The target is Immunity protein 26 from Pseudomonadota.

Target sequence: MRRKQKIEVVQAFEPSRKHIRAGDVFIYRMSNGLDYYGLVAKHKFDLGGFKNCLLLYFFDATAQDVEINELSVRKHGLLFAPTLGGSECWREGYFSTLRRVELTGEMVYPNHYFKYPQGIADENINLVDKPDPSIPIGYAAYPVGLTLLDYIEDSLN

Starting binder sequence: MKLSLKELKEFIIGNRFKIDLKRYYVIPAINKDKNGKEFLYIAFPPGKKRKPLKKITREILKKLEENGLIKVEEDEDYIVIYPAE

Predicted complex (target, then binder):
Amino acid sequence: MRRKQKIEVVQAFEPSRKHIRAGDVFIYRMSNGLDYYGLVAKHKFDLGGFKNCLLLYFFDATAQDVEINELSVRKHGLLFAPTLGGSECWREGYFSTLRRVELTGEMVYPNHYFKYPQGIADENINLVDKPDPSIPIGYAAYPVGLTLLDYIEDSLN
Amino acid sequence: MKLSLKELKEFIIGNRFKIDLKRYYVIPAINKDKNGKEFLYIAFPPGKKRKPLKKITREILKKLEENGLIKVEEDEDYIVIYPAE
């Protein structure tokens, strides 16, 4: 932060209007030249009043160091908890899909939890007293537009 | 003055959209508590350095609360707005 140069997500790729589906592995490029992996864990995902969303993972793993078949939530972890999103970062040329893979138990958590004002909830908005502590807790919220870039940048700076 | 949560949500969205189109924007949502009482909430981005509400919006919320129309609760994760009573 103080002596470290701030790194930003670069608009490095061709804009895409292709359909986005669960299993899509994508990259985004930081201004330091590193490409980080993301994964579409779910599509057409409903969370309470948020309909037809993507559920996105942002791995703490770069394409320079990790092959797609090595991606693991246990080995690499996520920069931040699984997050709702839309297609804006692809349409604006920030994210670029590399290929679609079959999702494995290494690549995705078996459950997802989201913080609500009333407590922690599952994917069906049922409150959960004892979520699995190995699974990160996200937010029941939808970042609009390019706000995912802010999440990425806050995590990497 | 009578103010619905839907109208307040639309006002907040319109004000944020008109003034802050860039980033750090999360959609306000209406939900129900365990007793069925509706509330409006605004989630903050994780790891945020500042809360993404314009000064004018905060002033309006404060005035509505002072006039007894809403009750506002805020913590590190959320602003939660209840209708009065």

All structures and binding effects described here are computed, and none has been measured.

## Mutant 1: T57Y

T57Y is predicted to bind more tightly than the starting binder and becomes the current lead. The starting design cannot be placed reliably on the target, whereas the mutant can. Yet Tyr57, in the binder's second helix, makes no persistent contact with the target. Any benefit may be indirect, since the contacts do not explain it.

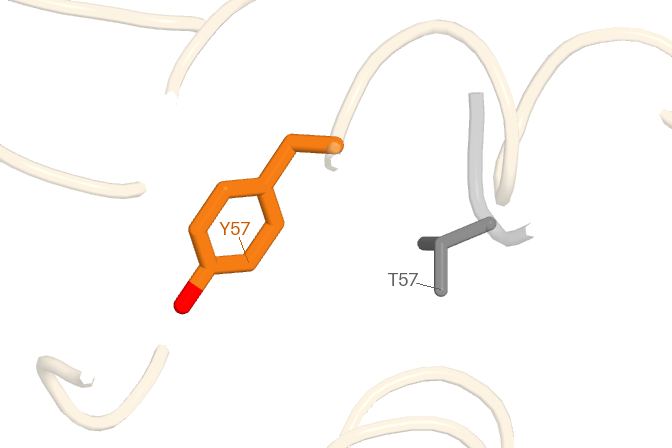
T57Y, with the old binder overlaid on the new pose and no target residue near enough to draw; in the close-ups, old side chains are gray, new ones orange and target residues blue. These views use one predicted model apiece and draw its polar contacts as dashes; only those that persist from model to model count as bonds in the text.

## Mutant 2: D33E

D33E is expected to leave affinity essentially unchanged, and the current lead stays. In the binder's first strand, Asp33 only grazes target Gln118, as does the longer glutamate. Binder Asn31 gains a hydrogen bond to Gln118, without apparent benefit. Lengthening a side chain while keeping its charge seems to matter little at this edge of the interface.

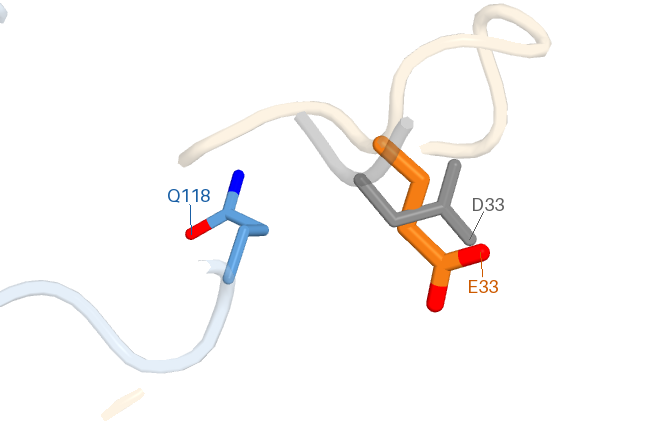
D33E beside target Gln118.

## Mutant 3: Y25H

With Y25H, predicted binding stays about the same, so the mutation is not kept. Binder loop residue 25 uses its backbone to hydrogen-bond with the backbone of target Val144 and with Thr147. Histidine preserves these bonds and lies against Val144 as tyrosine does. Binder Arg23 and Lys32 lose hydrogen bonds, while Val26 gains contact with target Ala141. The identity of the ring appears secondary to the backbone pairing.

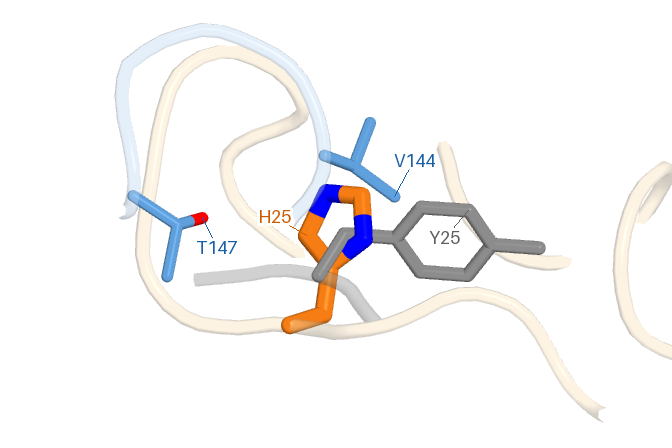
Y25H with target Val144 and Thr147.

## Mutant 4: K48S

K48S is expected neither to help nor to hurt, and is set aside. Lys48, in a binder loop, rests against target Asp154 and hydrogen-bonds to it through the backbone, but also lies near the like charge of target Lys6. Serine keeps the backbone bond, removes that charge and trades the packing for a side-chain hydrogen bond to Asp154. These changes may roughly cancel.

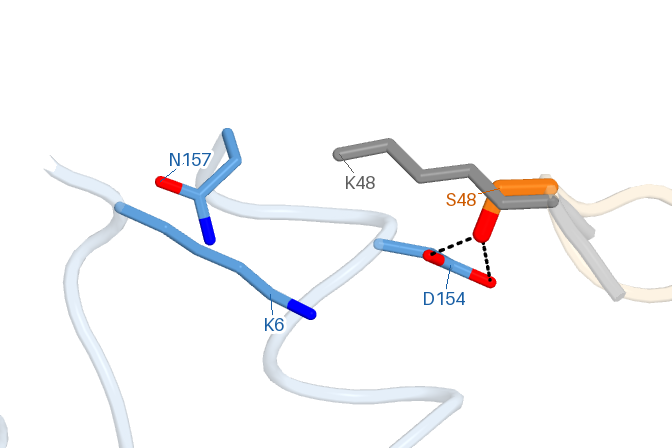
K48S with target Lys6, Asp154 and Asn157.

## Mutant 5: K32R/D77A/V80I

The combination K32R/D77A/V80I is predicted to bind more weakly and is dropped. The strand substitutions are conservative: binder Arg32 retains the backbone hydrogen bond to target Gln118, and Ile80 covers target Pro117 as valine does. The binder's loop residue Asp77, however, forms a salt bridge with target Lys115 and both hydrogen-bonds to and leans on Tyr139. Alanine leaves only a glancing contact with Tyr139.

Binder Arg50 picks up a hydrogen bond to Tyr139 and Lys22 meets target Leu146, while Arg23 loses its backbone pairing with target Thr147. Removal of the carboxylate is a plausible cause of the decline, although the mutations are not tested separately.

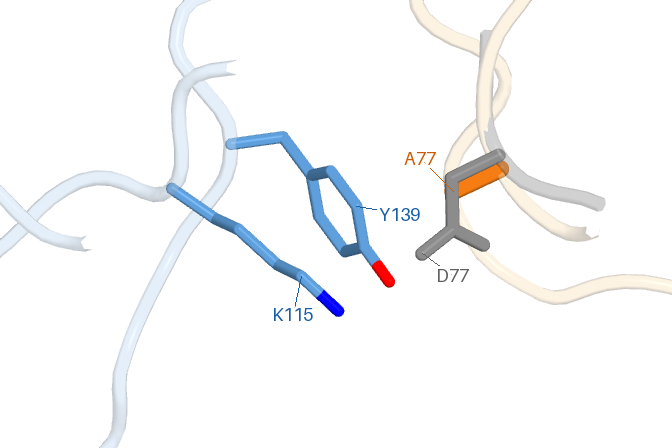
D77A with target Lys115 and Tyr139.

## Mutant 6: V26Y

V26Y makes no clear difference to predicted affinity, and the current lead is retained. Valine at this binder loop position contacts target Tyr142 and Pro143. Tyrosine keeps Pro143 and reaches Thr147 and Tyr151 in the target helix that follows. Meanwhile, binder Arg23 loses its backbone pairing with Thr147, which may offset the ring's longer reach.

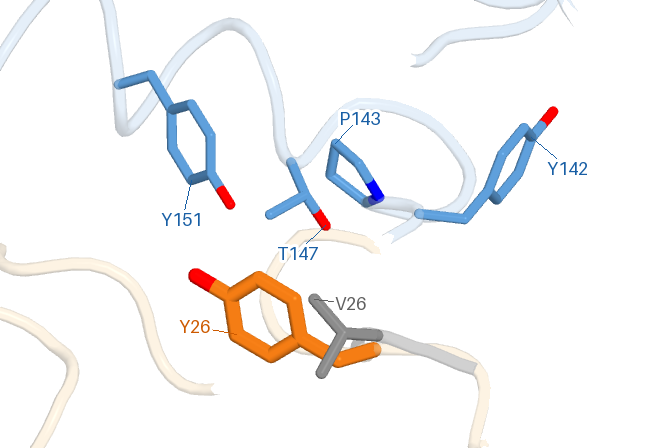
V26Y among target Tyr142, Pro143, Thr147 and Tyr151.

## Mutant 7: K48Q/R50K/Y78R

K48Q/R50K/Y78R is expected to reduce affinity sharply and is rejected. The mutant has no reliable placement on the target, so its new contacts cannot be described. In the current lead, binder Lys48 engages target Asp154, and Arg50 only brushes Tyr139. Tyr78, in the binder's fourth strand, lies across target Lys115, Tyr116 and Pro117 and hydrogen-bonds to the backbone of the first two.

Arginine at position 78 would replace a broad aromatic face with a positive charge beside target Lys115. That makes it a likely culprit, but the other mutations may contribute.

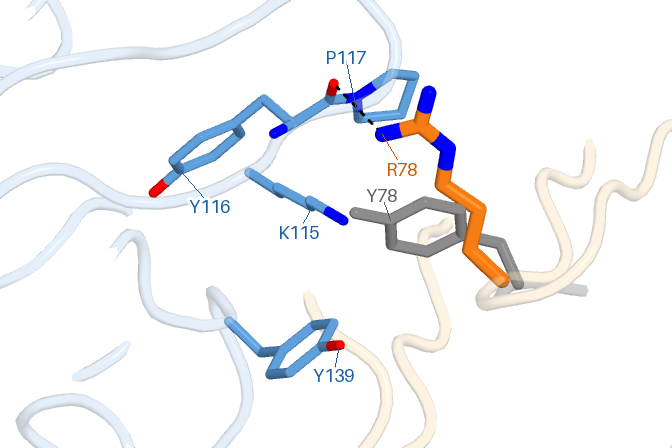
Y78R with target Lys115, Tyr116, Pro117 and Tyr139.

## Mutant 8: Y78F

Y78F is expected to enhance affinity and becomes the current lead. Without the hydroxyl, binder residue 78 gives up its hydrogen bonds to the target backbone. The phenyl ring still covers target Lys115, Tyr116 and Pro117, and now also meets Tyr139. Elsewhere, binder Lys22 gains a backbone pairing with target Leu146, while Arg23 loses its pairing with Thr147.

This site appears to value the ring more than the hydroxyl. A polar group must shed water to enter an interface, and its new hydrogen bonds do not always repay that cost.

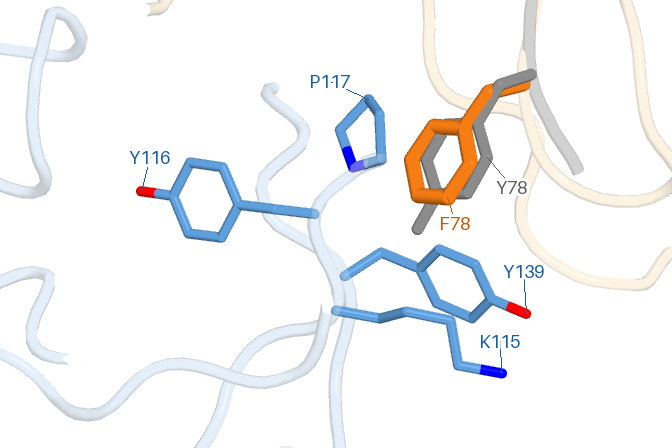
Y78F against target Lys115, Tyr116, Pro117 and Tyr139.

## Mutant 9: K32Q/D77W

Much weaker binding is predicted for K32Q/D77W, which is discarded. The backbone hydrogen bond from binder position 32 moves from target Gln118 to Tyr116. Binder Asn31 also gains a bond to Tyr116, and Tyr24 loses one to target Thr147. Binder Trp77 still contacts target Tyr139, but lacks the aspartate's hydrogen bond to it and its salt bridge with Lys115.

Both a small and a large uncharged replacement for Asp77 have now accompanied a decline. This suggests that the carboxylate matters, though position 32 changes in both mutants too.

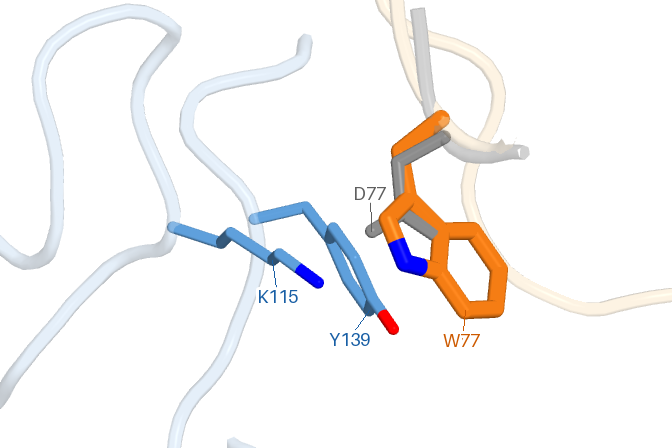
D77W with target Lys115 and Tyr139.

## Mutant 10: I27V/N31K

I27V/N31K is predicted to bind about as well as the current lead and is not adopted. In the binder loop, Val27 preserves the backbone pairing with target Tyr142 and the packing against Tyr142 and Val144, but no longer reaches Phe50. Binder Lys31 rests on target Tyr116, as asparagine does. The contact with Phe50 from position 27 appears dispensable.

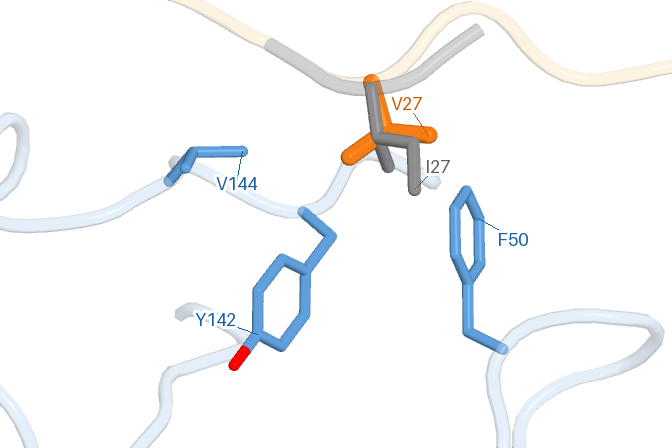
I27V with target Phe50, Tyr142 and Val144.

## Mutant 11: K22E/R23G/Y25G

For K22E/R23G/Y25G, the expected effect on affinity is negligible, and the current lead stands. Binder position 22 loses its backbone pairing with target Leu146 and Thr147. Glycine at 23 gives up arginine's salt bridges with target Asp150 and Glu153, along with its packing and hydrogen bonding along that helix. Binder Gly25 no longer lies against target Val144 but keeps the backbone bonds to Val144 and Thr147, and Val26 gains contact with Tyr142.

The contacts do not explain why so much can be lost so cheaply. Exposed salt bridges often contribute little, or one mutation may compensate for another.

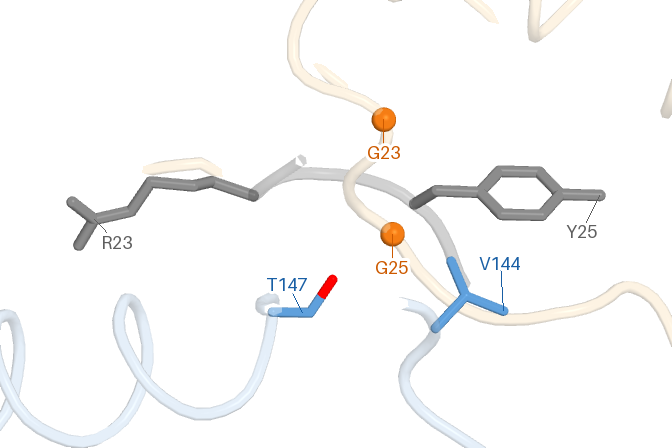
R23G and Y25G with target Val144 and Thr147, with the old binder overlaid on the new pose.

## Mutant 12: Y25G/V26Y

Y25G/V26Y is predicted to bind more tightly and takes over as the current lead. Binder Gly25 maintains the backbone bonds to target Val144 and Thr147. Whereas Val26 only skims the target in the preceding lead, Tyr26 settles against Ala141, Pro143, Thr147 and Tyr151, and hydrogen-bonds to Tyr151.

The surrounding binder residues adjust as well. Arg16 meets target Val144, Tyr24 meets Thr147, and the backbone pairing with Leu146 passes from Lys22 to Arg23, which loses its hold on Leu149 and Glu153.

Neither mutation was expected to help in its earlier setting. Glycine may give the loop the freedom to seat the neighboring ring, but this is uncertain, since V26Y alone was tried before Y78F was introduced.

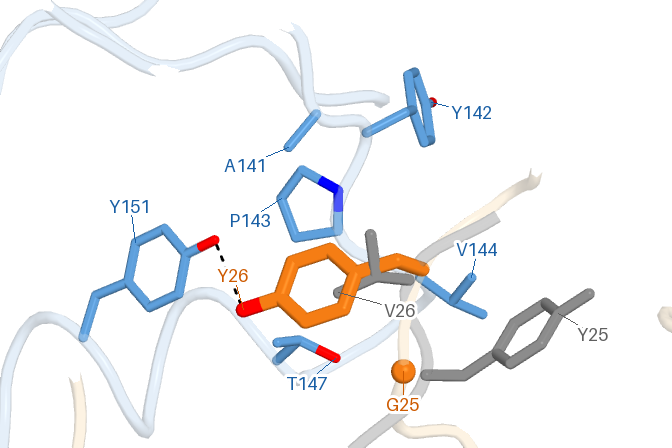
Y25G and V26Y with target Ala141, Tyr142, Pro143, Val144, Thr147 and Tyr151.

## Mutant 13: N31S

N31S leaves predicted binding much as it is and is not carried forward. Asn31, in the binder's first strand, lies against target Tyr116, which the shorter serine scarcely reaches. As with lysine earlier, this position seems tolerant of a different polar side chain.

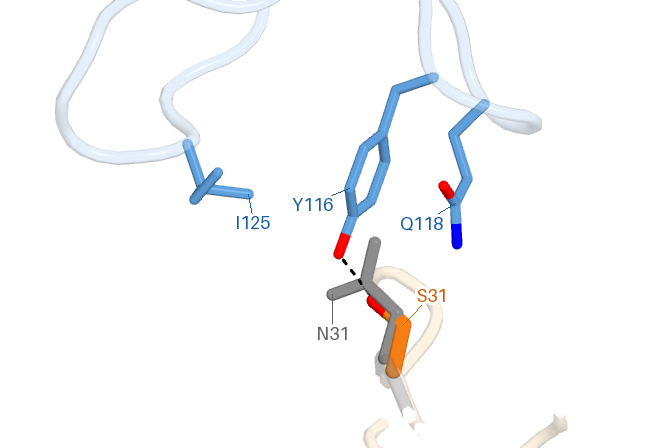
N31S near target Tyr116, Gln118 and Ile125.

## Mutant 14: I27L/A43G/L53Y

Together, I27L/A43G/L53Y are expected to help, and this mutant becomes the current lead. Binder Leu27 retains the backbone pairing with target Tyr142 and the packing against Tyr142 and Val144, but lets go of Phe50. In the binder's second strand, Ala43 presses on target Ala141, whereas glycine only skims Ala140 and Ala141. In the second helix, Tyr53 grazes target Thr147, where leucine has no lasting contact.

The clearer gains lie elsewhere: binder Ala29 meets target Gly49, and Asn31 meets Gly48 and hydrogen-bonds to Tyr116. Binder Tyr24, Tyr26 and Phe39 lose contact with target Asp150, Ala141 and Pro117, respectively. The binder may have shifted toward the target's glycine-rich loop, but no single mutation can be credited.

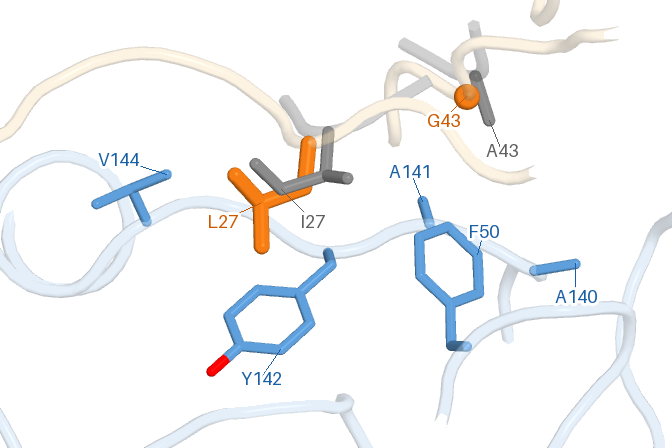
I27L and A43G with target Phe50, Ala140, Ala141, Tyr142 and Val144.

## Mutant 15: N31S

On this new background, N31S is predicted to have little effect, so Asn31 stays. Binder Ser31 preserves the hydrogen bond to target Tyr116 and exchanges contact with Gly48 for contact with Tyr116. Binder Phe39 regains target Pro117. Either small polar side chain seems able to serve here.

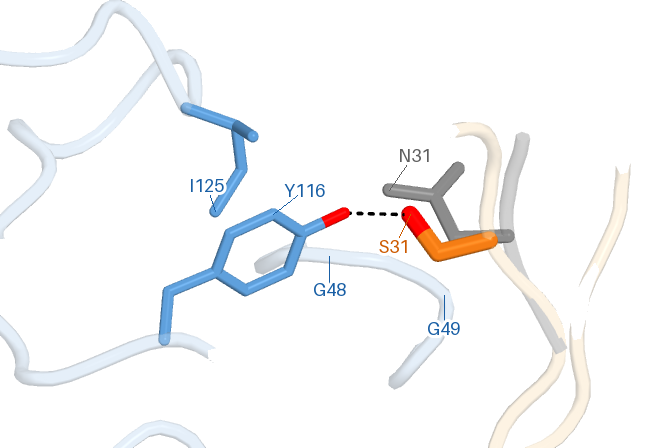
N31S with target Gly48, Gly49, Tyr116 and Ile125.

## Mutant 16: R16M/Y26V/G43A

R16M/Y26V/G43A is expected to hurt binding and is not kept. Binder position 16 only brushes target Val144 as either arginine or methionine, and the restored Ala43 makes only light contacts. Binder Val26 touches target Ala141 and Tyr142 but gives up tyrosine's contacts with Pro143, Thr147 and Tyr151, including the hydrogen bond.

Binder Ala29 and Asn31 also withdraw from the target's glycine-rich loop, and Tyr24 leaves Leu146, although Lys22 and Arg23 gain contacts along that target helix. The result fits a useful role for Tyr26, Gly43 or both, without separating them from R16M.

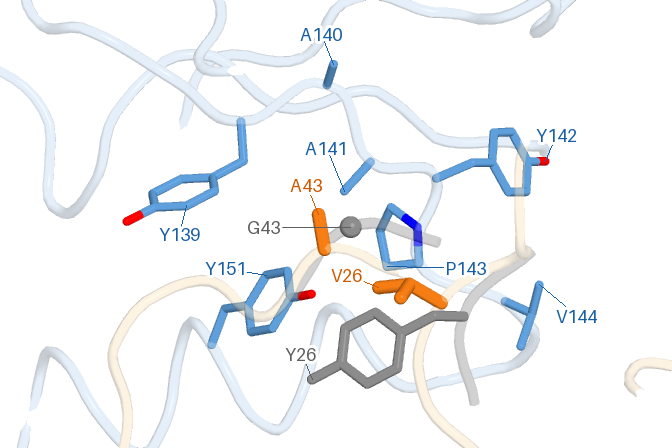
Y26V and G43A with target Tyr139 through Val144 and Tyr151.

## What the target favors

The best design overall is mutant 14, which carries Y25G/V26Y/I27L/A43G/L53Y/T57Y/Y78F. It is predicted to bind much more tightly than the starting binder, with a confidently modelled interface.

Final binder sequence: MKLSLKELKEFIIGNRFKIDLKRYGYLPAINKDKNGKEFLYIGFPPGKKRKPYKKIYREILKKLEENGLIKVEEDEDFIVIYPAE

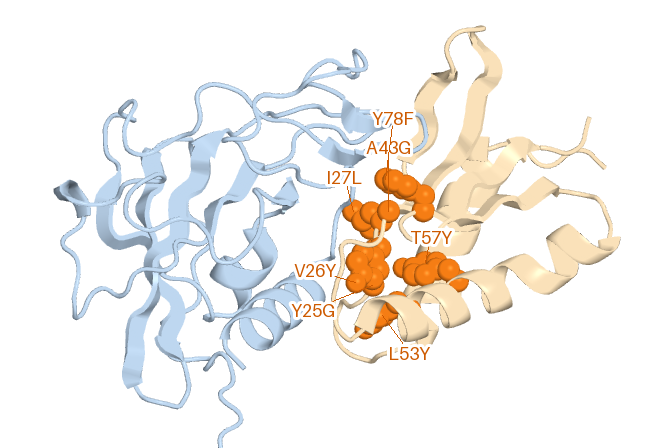
The final complex, with the target pale blue, the binder pale orange and side chains that differ from the start shown as orange spheres.

The predictions favor a binder loop that pairs backbone to backbone with target Tyr142 and Val144, through positions 27 and 25. Position 27 accepts a branched aliphatic side chain, and position 25 needs no side chain at all. Next to Gly25, tyrosine at 26 is favored for reaching target Pro143, Thr147 and Tyr151.

At target Lys115, Tyr116 and Pro117, the predictions favor an aromatic ring at binder position 78, phenylalanine over tyrosine, with Asp77 alongside to pair with Lys115. Binder Phe39, Tyr41 and Val80 extend this patch, and Tyr41 and Ala29 reach the target loop from Gly48 to Phe50. Binder Pro45 and Pro46 rest on target Tyr139, while Lys49 forms a salt bridge with Asp150. Of these supporting positions only 80 is varied, so their preferences remain open.

Binder positions 31, 33 and 48 appear tolerant of the polar substitutions tried. The changes to avoid, each seen only in combination with others, are removing the carboxylate at 77, placing a positive charge at 78, and reversing Tyr26 and Gly43 together.